Sequence edits to a minibinder against phage resolvase

Target, phage resolvase: MKFVFELQKMPTTAQQKGVSYKNGSPVFYNRKGTQNYELQGALKKAAPKQPFPKGTPLILDVVFTYAIKQKKLWGEYKQTRPDLDNLMKNLQDYMTKFGYYADDSQIVVLCARKFYGDKNKIEIEITELDSSGS

Starting minibinder: MSKKELRKILIAFAKELEKEIKEEFKENVDLLIIIEENELKVYFPEKYKKLVMAIIKKMYRMFEKLIKYLNKHGASAKLVIISKYPAEIKR

Modelled complex:
Amino acid sequence: MKFVFELQKMPTTAQQKGVSYKNGSPVFYNRKGTQNYELQGALKKAAPKQPFPKGTPLILDVVFTYAIKQKKLWGEYKQTRPDLDNLMKNLQDYMTKFGYYADDSQIVVLCARKFYGDKNKIEIEITELDSSGS
Amino acid sequence: MSKKELRKILIAFAKELEKEIKEEFKENVDLLIIIEENELKVYFPEKYKKLVMAIIKKMYRMFEKLIKYLNKHGASAKLVIISKYPAEIKR
């Protein structure tokens, strides 16, 4: 399965910790995450009605493309923040929530890459690992 | 299968993965492989732009054989491939 989401704004990975004071001592807590509601809405709308069968080993391959004006950078790796690890964690959380697969333990191969390009987009491919003719 | 046995298998696989990729592509391909529990995290330096997909596909084929073996023995693993600037990786 392949999905392409063109976005006005790419997701951020910043979950900022808030601080409050209890009896003069600092207490750290997670603030409400900065949510990319555009991405969440797109993921929910595109969610397949029949995900892969439970127990099927899956490959999740994701490409994040960040728009930049300098055409010479198009196709080049984006080596700056946001961190791919955090982007993928947040994306998998939403894909699990919206039922893109029966169980997130099915994802046995995860690949993530991040580029500059002409448009903000996220390209997602979910395939079976055993599909040699895919 | 015990967690200790699984870790030994994953370490052996990581060494074989590096060896096979260097032999097939005939280049000094620098991979950083970190094993955390049952996850193999492969960090992929940006300088291999044109070869990246071929290298990734090789890793998929090798991992498929490993995961079939592990599943038959009641174990599982995850391959995580991430393109990252090497200076940002903590060891």
């Amino acid at each position: 399965m392949k999905f392409v989401f063109e976005l006005q704004k790419m997701p951020t990975t910043a979950q900022q910790k808030g601080v409050s004071y209890k009896n003069g001592s600092p207490v750290f807590y997670n603030r409400k995450g900065t949510q990319n509601y555009e991405l969440q809405g797109a993921l929910k709308k595109a969610a397949p009605k029949q995900p892969f069968p439970k127990g099927t080993p899956l490959i999740l391959d994701v490409v994040f493309t960040y728009a930049i004006k300098q055409k010479k950078l198009w196709g080049e790796y984006k080596q700056t923040r946001p961190d791919l690890d955090n982007l993928m964690k947040n994306l998998q959380d939403y894909m699990t929530k919206f039922g893109y697969y029966a169980d997130d333990s099915q994802i046995v191969v995860l690949c993530a890459r991040k580029f500059y390009g002409d448009k903000n987009k996220i390209e997602i491919e979910i395939t079976e690992l055993d599909s040699s003719g895919s | 299968m015990s967690k200790k046995e699984l870790r030994k298998i994953l370490i052996a696989f990581a060494k074989e993965l590096e060896k096979e990729i260097k032999e097939e592509f005939k280049e000094n391909v620098d991979l950083l492989i970190i094993i955390e529990e049952n996850e193999l995290k492969v960090y992929f330096p940006e300088k291999y732009k044109k070869l990246v997909m071929a290298i990734i596909k090789k890793m998929y084929r090798m991992f498929e054989k490993l995961i079939k073996y592990l599943n038959k023995h009641g174990a599982s693993a995850k391959l995580v491939i991430i393109s990252k600037y090497p200076a940002e990786i903590k060891r």

All structures and effects described here come from computing and comparing predicted complexes, not from measurement.

1. Introducing K49Y is predicted to lower binding to the target. In the starting design, binder loop residue Lys49 forms a salt bridge with target Glu76 and rests against Tyr77. Tyrosine cannot keep the charge pair, which may matter in this background, but the variant has no reliable placement on the target. The starting design remains the template, the best design so far.

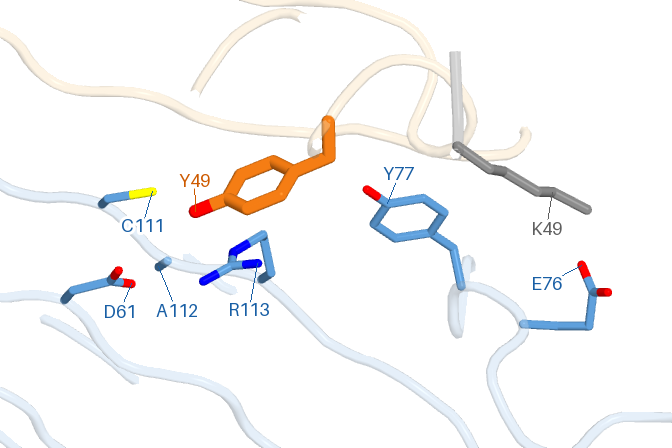
K49Y laid onto the template's pose near target Glu76, Tyr77 and Arg113, with the old side chain gray, the new one orange and target residues blue. Throughout, dashed lines are the polar contacts of just the one model drawn; the text follows the consensus of the predictions, so the two can differ.

2. Predicted consequence of I82Y: strengthened binding. Ile82, on binder strand 3, touches only target Leu84. Tyr82 keeps that contact, reaches target Ala112 and hydrogen bonds to Asp85, while binder Lys84 gains contact with target Gln79. A larger ring with a polar tip appears to suit this partly hydrophobic, partly acidic patch. The edit enters the template.

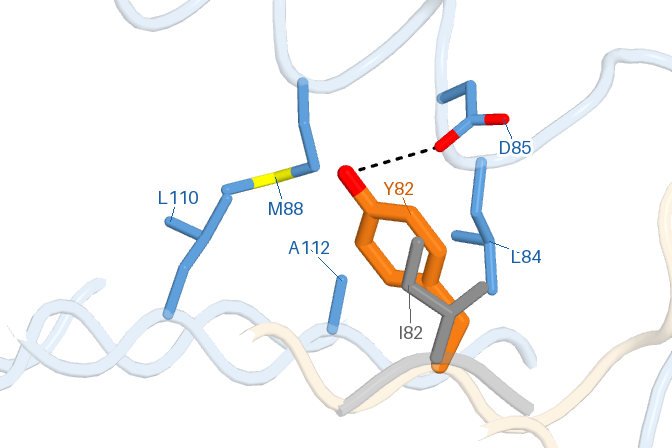
I82Y beside target Leu84, Asp85 and Ala112.

3. E46K/Y60E/L79I on the target: a large predicted impairment. In the template, binder loop residue Glu46 lies against target Tyr77 and Gln79, and Tyr60 on binder helix 2 covers target Ile59 and Val109. Leu79 on binder strand 3 pairs its backbone with target Val108 and Leu110 and touches Val109. Placing a charge against hydrophobic residues or reshaping the strand side chain could be costly, but the variant's pose is uncertain and no edit is isolated. The template is unchanged.

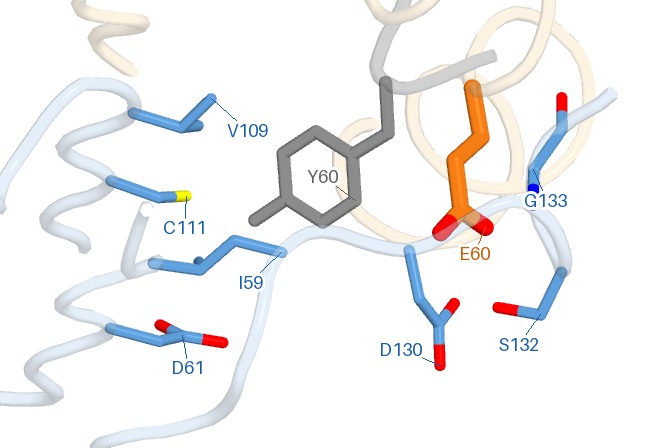
Y60E laid onto the template's pose near target Ile59, Asp61 and Val109.

4. In the prediction, K49Y/E64K renders the binder stickier toward the target. On binder helix 2, Lys64 keeps the contacts of Glu64 with target Leu129 and Asp130 and adds a salt bridge to the latter. Binder position 49 trades target Glu76 and Tyr77 for Arg113. Elsewhere, binder Glu46 gains a backbone hydrogen bond to target Tyr77, while binder Tyr82 loses its bond to target Asp85. Since K49Y alone is unfavorable, the charge reversal is the likelier source of the gain, although the background now also includes Tyr82. Both edits are carried forward.

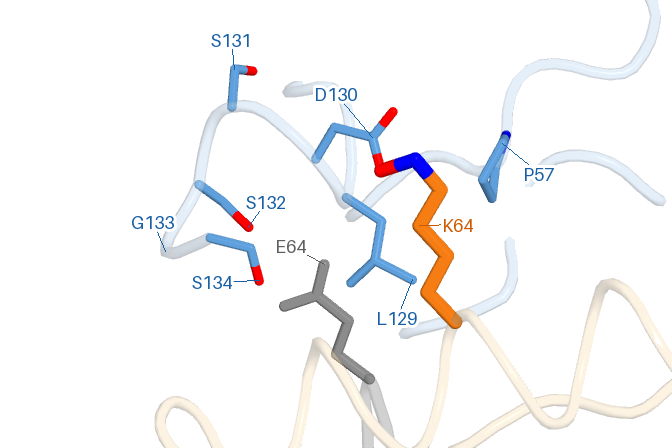
E64K beside target Leu129, Asp130 and Ser132.

5. Introducing K78V/L79I/I81V is expected to lower binding sharply. All three positions lie on binder strand 3. In the template, Lys78 rests on target Ile107 and Val108, while binder Leu79 and Ile81 form backbone hydrogen bonds along target Val108, Leu110 and Ala112 and touch Val109 and Cys111, respectively. Valine and isoleucine generally favor strands, so altered side-chain fit is a more plausible cause than strand preference, though no dependable pose confirms this. The edits are dropped.

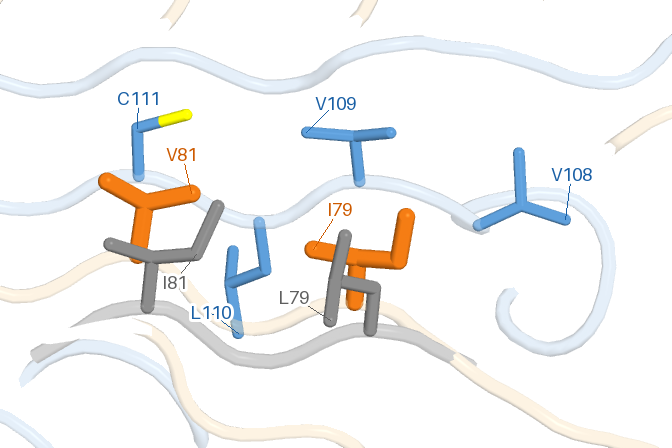
I81V and L79I beside target Val108, Val109, Leu110 and Cys111.

6. Computed consequence of I56V/I67Y/K84E: strengthened binding. On binder helix 2, Val56 meets target Cys111, where Ile56 has no consistent contact, and Tyr67 extends the isoleucine's contact with target Val108 to Pro57 and Leu129. Binder loop residue Lys84 pairs with target Asp83 but sits near the like-charged Lys114. Glu84 reverses that arrangement, bridging to target Lys114 while lying near Asp83, and it also touches target Leu84 and hydrogen bonds to its backbone. Broader hydrophobic coverage and the added hydrogen bond may both contribute. All three edits join the template.

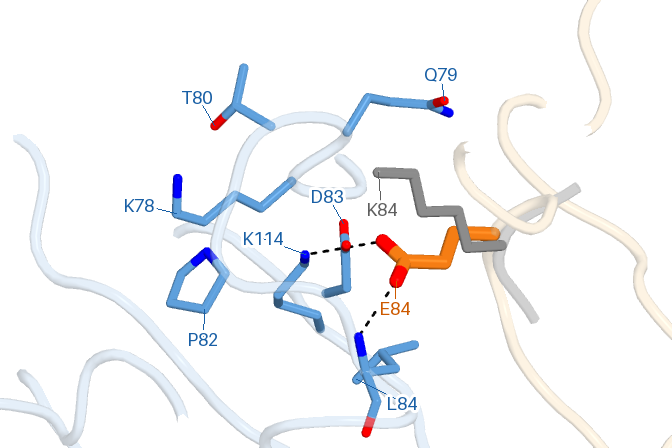
K84E beside target Asp83, Leu84 and Lys114.

7. F63I/E84I on the target: a predicted wash. Ile63 on binder helix 2 keeps the phenylalanine's contacts with target Val108 and Val109 and adds Leu129. Binder Ile84 only grazes target Tyr77, giving up the glutamate's bonds to target Lys114 and Leu84 but also its proximity to Asp83. The binder shifts, and new contacts, including a salt bridge from its Lys41 to target Asp85, may offset the losses. The template stands.

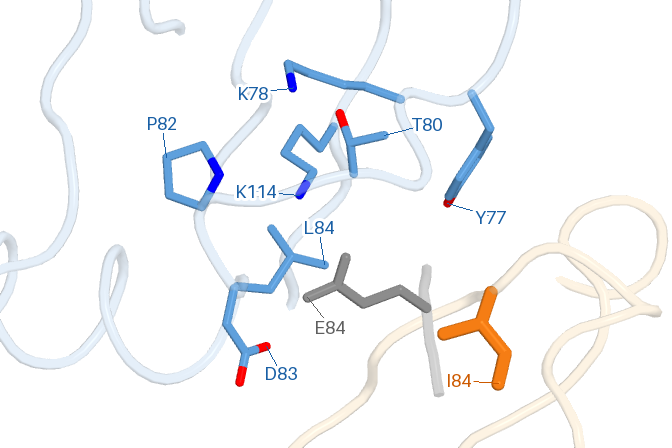
E84I with target Tyr77, Asp83, Leu84 and Lys114.

8. As modelled, Y67F/E84K renders the binder far less sticky toward the target. Binder Phe67 keeps target Val108 and Leu129 but loses Pro57. Binder Lys84 finds a salt bridge with target Asp85, at the cost of the bridge to Lys114 and the hydrogen bond to the Leu84 backbone. The pose shifts, and binder Ser83 loses its bond to the backbone of target Lys114. Disruption of this polar network may explain the drop, though the edits are not separated. Neither is kept.

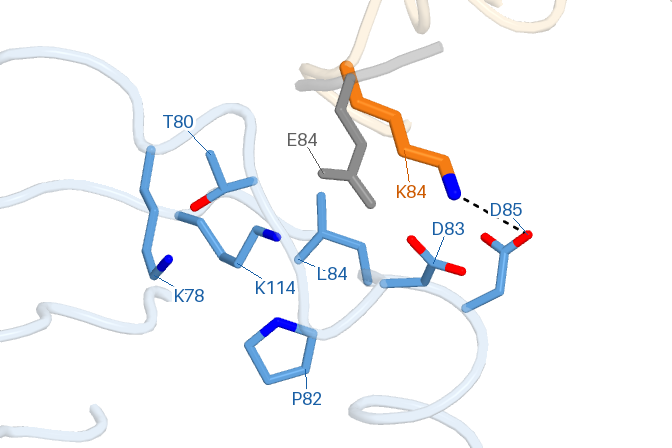
E84K with target Asp83, Leu84, Asp85 and Lys114.

9. Introducing I9V/V52S is predicted to raise binding to the target. Position 9, on binder helix 1, makes no persistent target contact with either side chain, and serine at binder loop position 52 gives up the valine's contact with target Tyr77. The gains appear elsewhere: binder Leu51 forms a backbone hydrogen bond to target Tyr77, and binder Met53 and Ala87 meet target Arg113 and Asp83, respectively. The effect therefore seems indirect, perhaps through a resettled loop. Both edits enter the template.

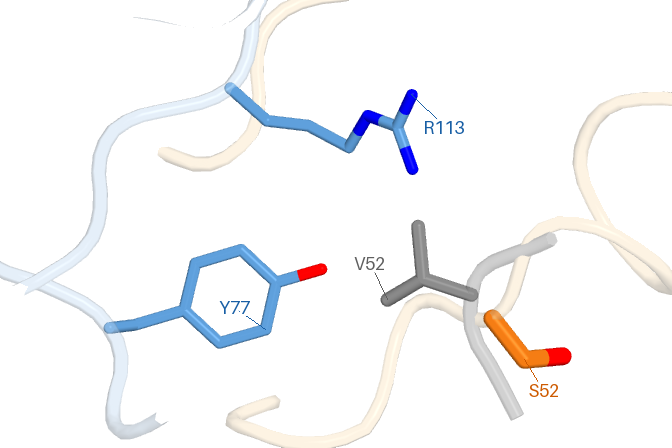
V52S near target Tyr77 and Arg113.

10. Expected consequence of L79K/V80A: greatly weakened binding. In the template, binder Leu79 pairs with the target strand and touches its Val109, while binder Val80 rests on target Leu110. Lysine brings a charge into this hydrophobic seam and alanine removes packing surface, either of which could undermine the pairing. The variant cannot be placed with confidence and is discarded.

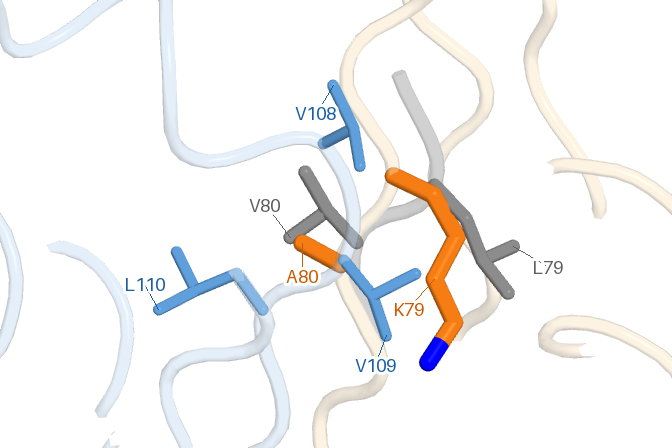
L79K and V80A beside target Val108, Val109 and Leu110.

11. Y49F/S83L on the target: a probable wash, by prediction. Binder Phe49 touches target Tyr77, whereas Tyr49 has no stable contact in this template. Binder Leu83, just past strand 3, keeps the serine's contacts with target Tyr77 and Arg113 and its backbone bond to Ala112, which needs no particular side chain. A hydrogen bond to target Tyr77 is gained at binder Ser52 and lost at Leu51, consistent with an even exchange. The template is retained.

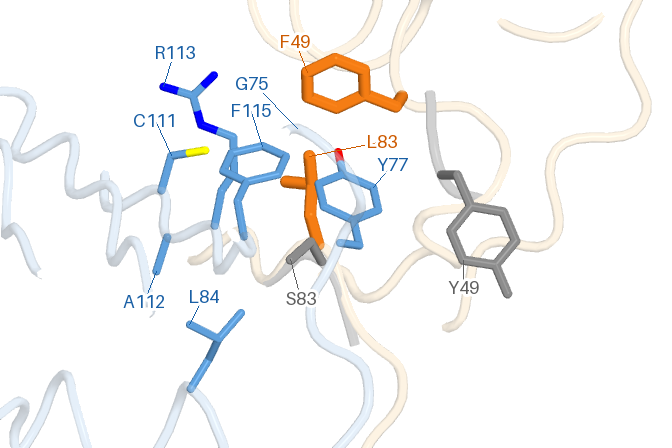
S83L and Y49F near target Tyr77, Ala112 and Arg113.

12. Y60E/E84K is computed to render the binder less sticky toward the target. Binder Tyr60 lies against target Ile59 and Val109 and hydrogen bonds to Asp61; glutamate keeps only Ile59 and brings a negative charge near Asp61. Binder Lys84 loses the bonds to target Leu84 and Lys114 and faces the latter with a like charge. Repulsion at either site could account for the decline. Neither edit is adopted.

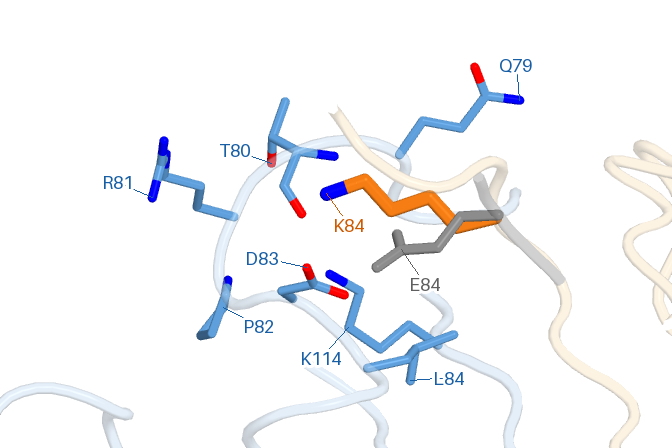
E84K near target Asp83, Leu84 and Lys114.

13. Introducing Y67I/Y82G/E84K is predicted to lower binding substantially. The edits remove the binder ring that covers target Pro57, Val108 and Leu129, the ring that spans target Leu84, Asp85, Met88, Leu110 and Ala112, and the charge partner of target Lys114. Glycine may also loosen strand 3. No trustworthy pose emerges, and the loss cannot be divided among the edits. The template is unchanged.

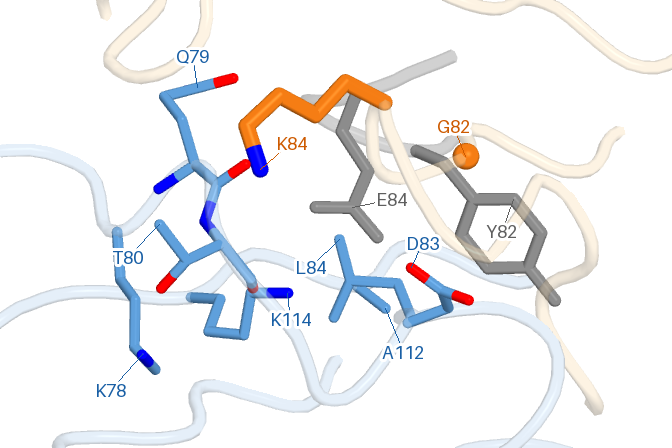
E84K and Y82G laid onto the template's pose near target Leu84, Ala112 and Lys114.

14. Modelled consequence of Y67F/E88M: preserved binding. Binder Phe67 keeps target Pro57, Val108 and Leu129, suggesting that the hydroxyl is dispensable and that E84K is the likelier liability in variant 8. Methionine at binder loop position 88 removes a like charge near target Asp85 but makes no lasting contact of its own. The edits are not carried forward.

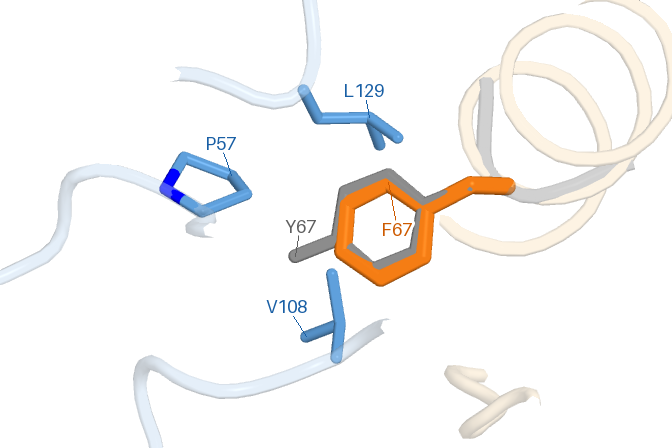
Y67F beside target Pro57, Val108 and Leu129.

15. Y67R on the target: a predicted impairment. Binder Arg67 still reaches target Pro57 and Val108 but loses Leu129. A flexible, charged side chain probably covers this hydrophobic patch less well than an aromatic ring does. The template keeps Tyr67.

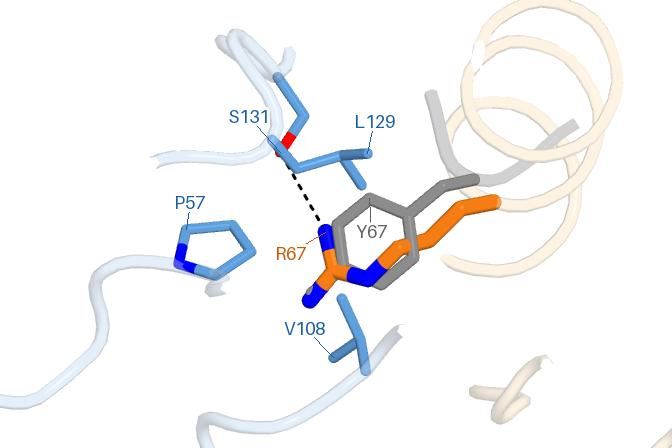
Y67R beside target Pro57, Val108 and Leu129.

16. In the prediction, E46V/Y60T renders the binder stickier toward the target. Binder Glu46 only brushes target Gln79, whereas valine settles against both Tyr77 and Gln79. Binder Thr60 keeps target Val109 but gives up Ile59 and the hydrogen bond to Asp61. Better loop packing may supply the gain, with the neutral threonine avoiding the repulsion that glutamate meets at position 60, but neither edit is tested alone. Both enter the template.

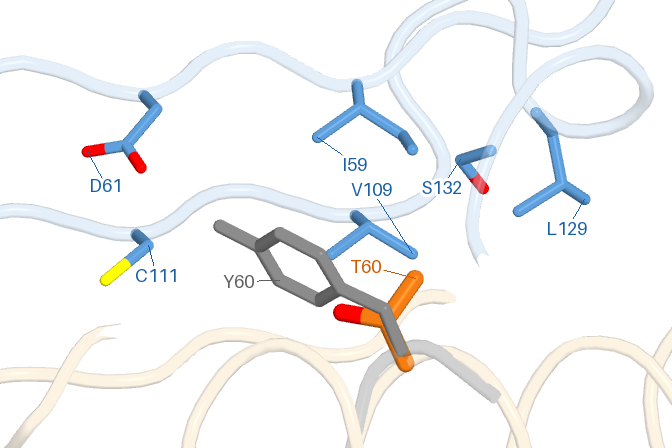
Y60T near target Ile59, Asp61 and Val109.

Variant 16 is the best design overall. It carries I9V/E46V/K49Y/V52S/I56V/Y60T/E64K/I67Y/I82Y/K84E, has a confidently modelled interface and is predicted to bind far better than the starting design.

Final minibinder: MSKKELRKVLIAFAKELEKEIKEEFKENVDLLIIIEENELKVYFPVKYYKLSMAIVKKMTRMFKKLYKYLNKHGASAKLVIYSEYPAEIKR

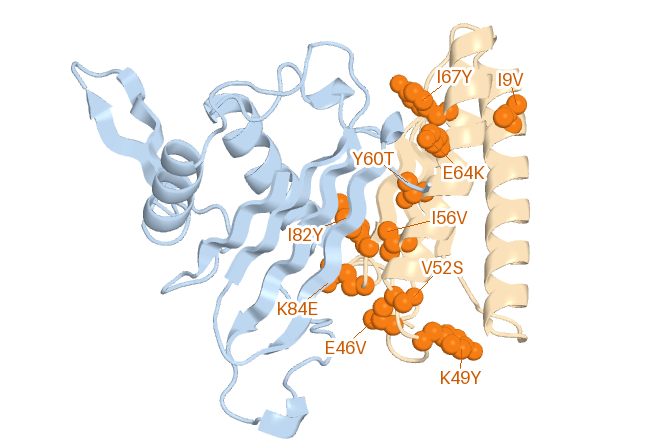
The final complex, with the target pale blue, the binder pale orange and side chains that differ from the start as orange spheres.

The predictions favor a binder whose strand 3 and following loop pair with the target backbone from Val108 to Ala112, through binder positions 79, 81 and 83. They favor keeping the hydrophobic Leu79, Val80 and Ile81 along this seam, with a tyrosine at binder position 82 to cover target Leu84, Met88 and Ala112 and hydrogen bond to Asp85. That tyrosine is the only gain traced to a single edit.

On binder helix 2, the favored side chains are hydrophobic at 63, over target Val108 and Val109; aromatic at 67, over target Pro57, Val108 and Leu129; and lysine at 64, beside target Asp130. Small neutral residues suffice at binder positions 56 and 60. In the binder loops, the best design sets Val46 against target Tyr77 and Gln79 and pairs Glu84 with target Lys114, although isoleucine at 84 is tolerated alongside F63I.

The predictions disfavor arginine at binder position 67. They also disfavor every variant that replaces Leu79, even with isoleucine, puts glycine at 82 or glutamate at 60, or returns lysine to 84, though each of these is tested only together with other edits.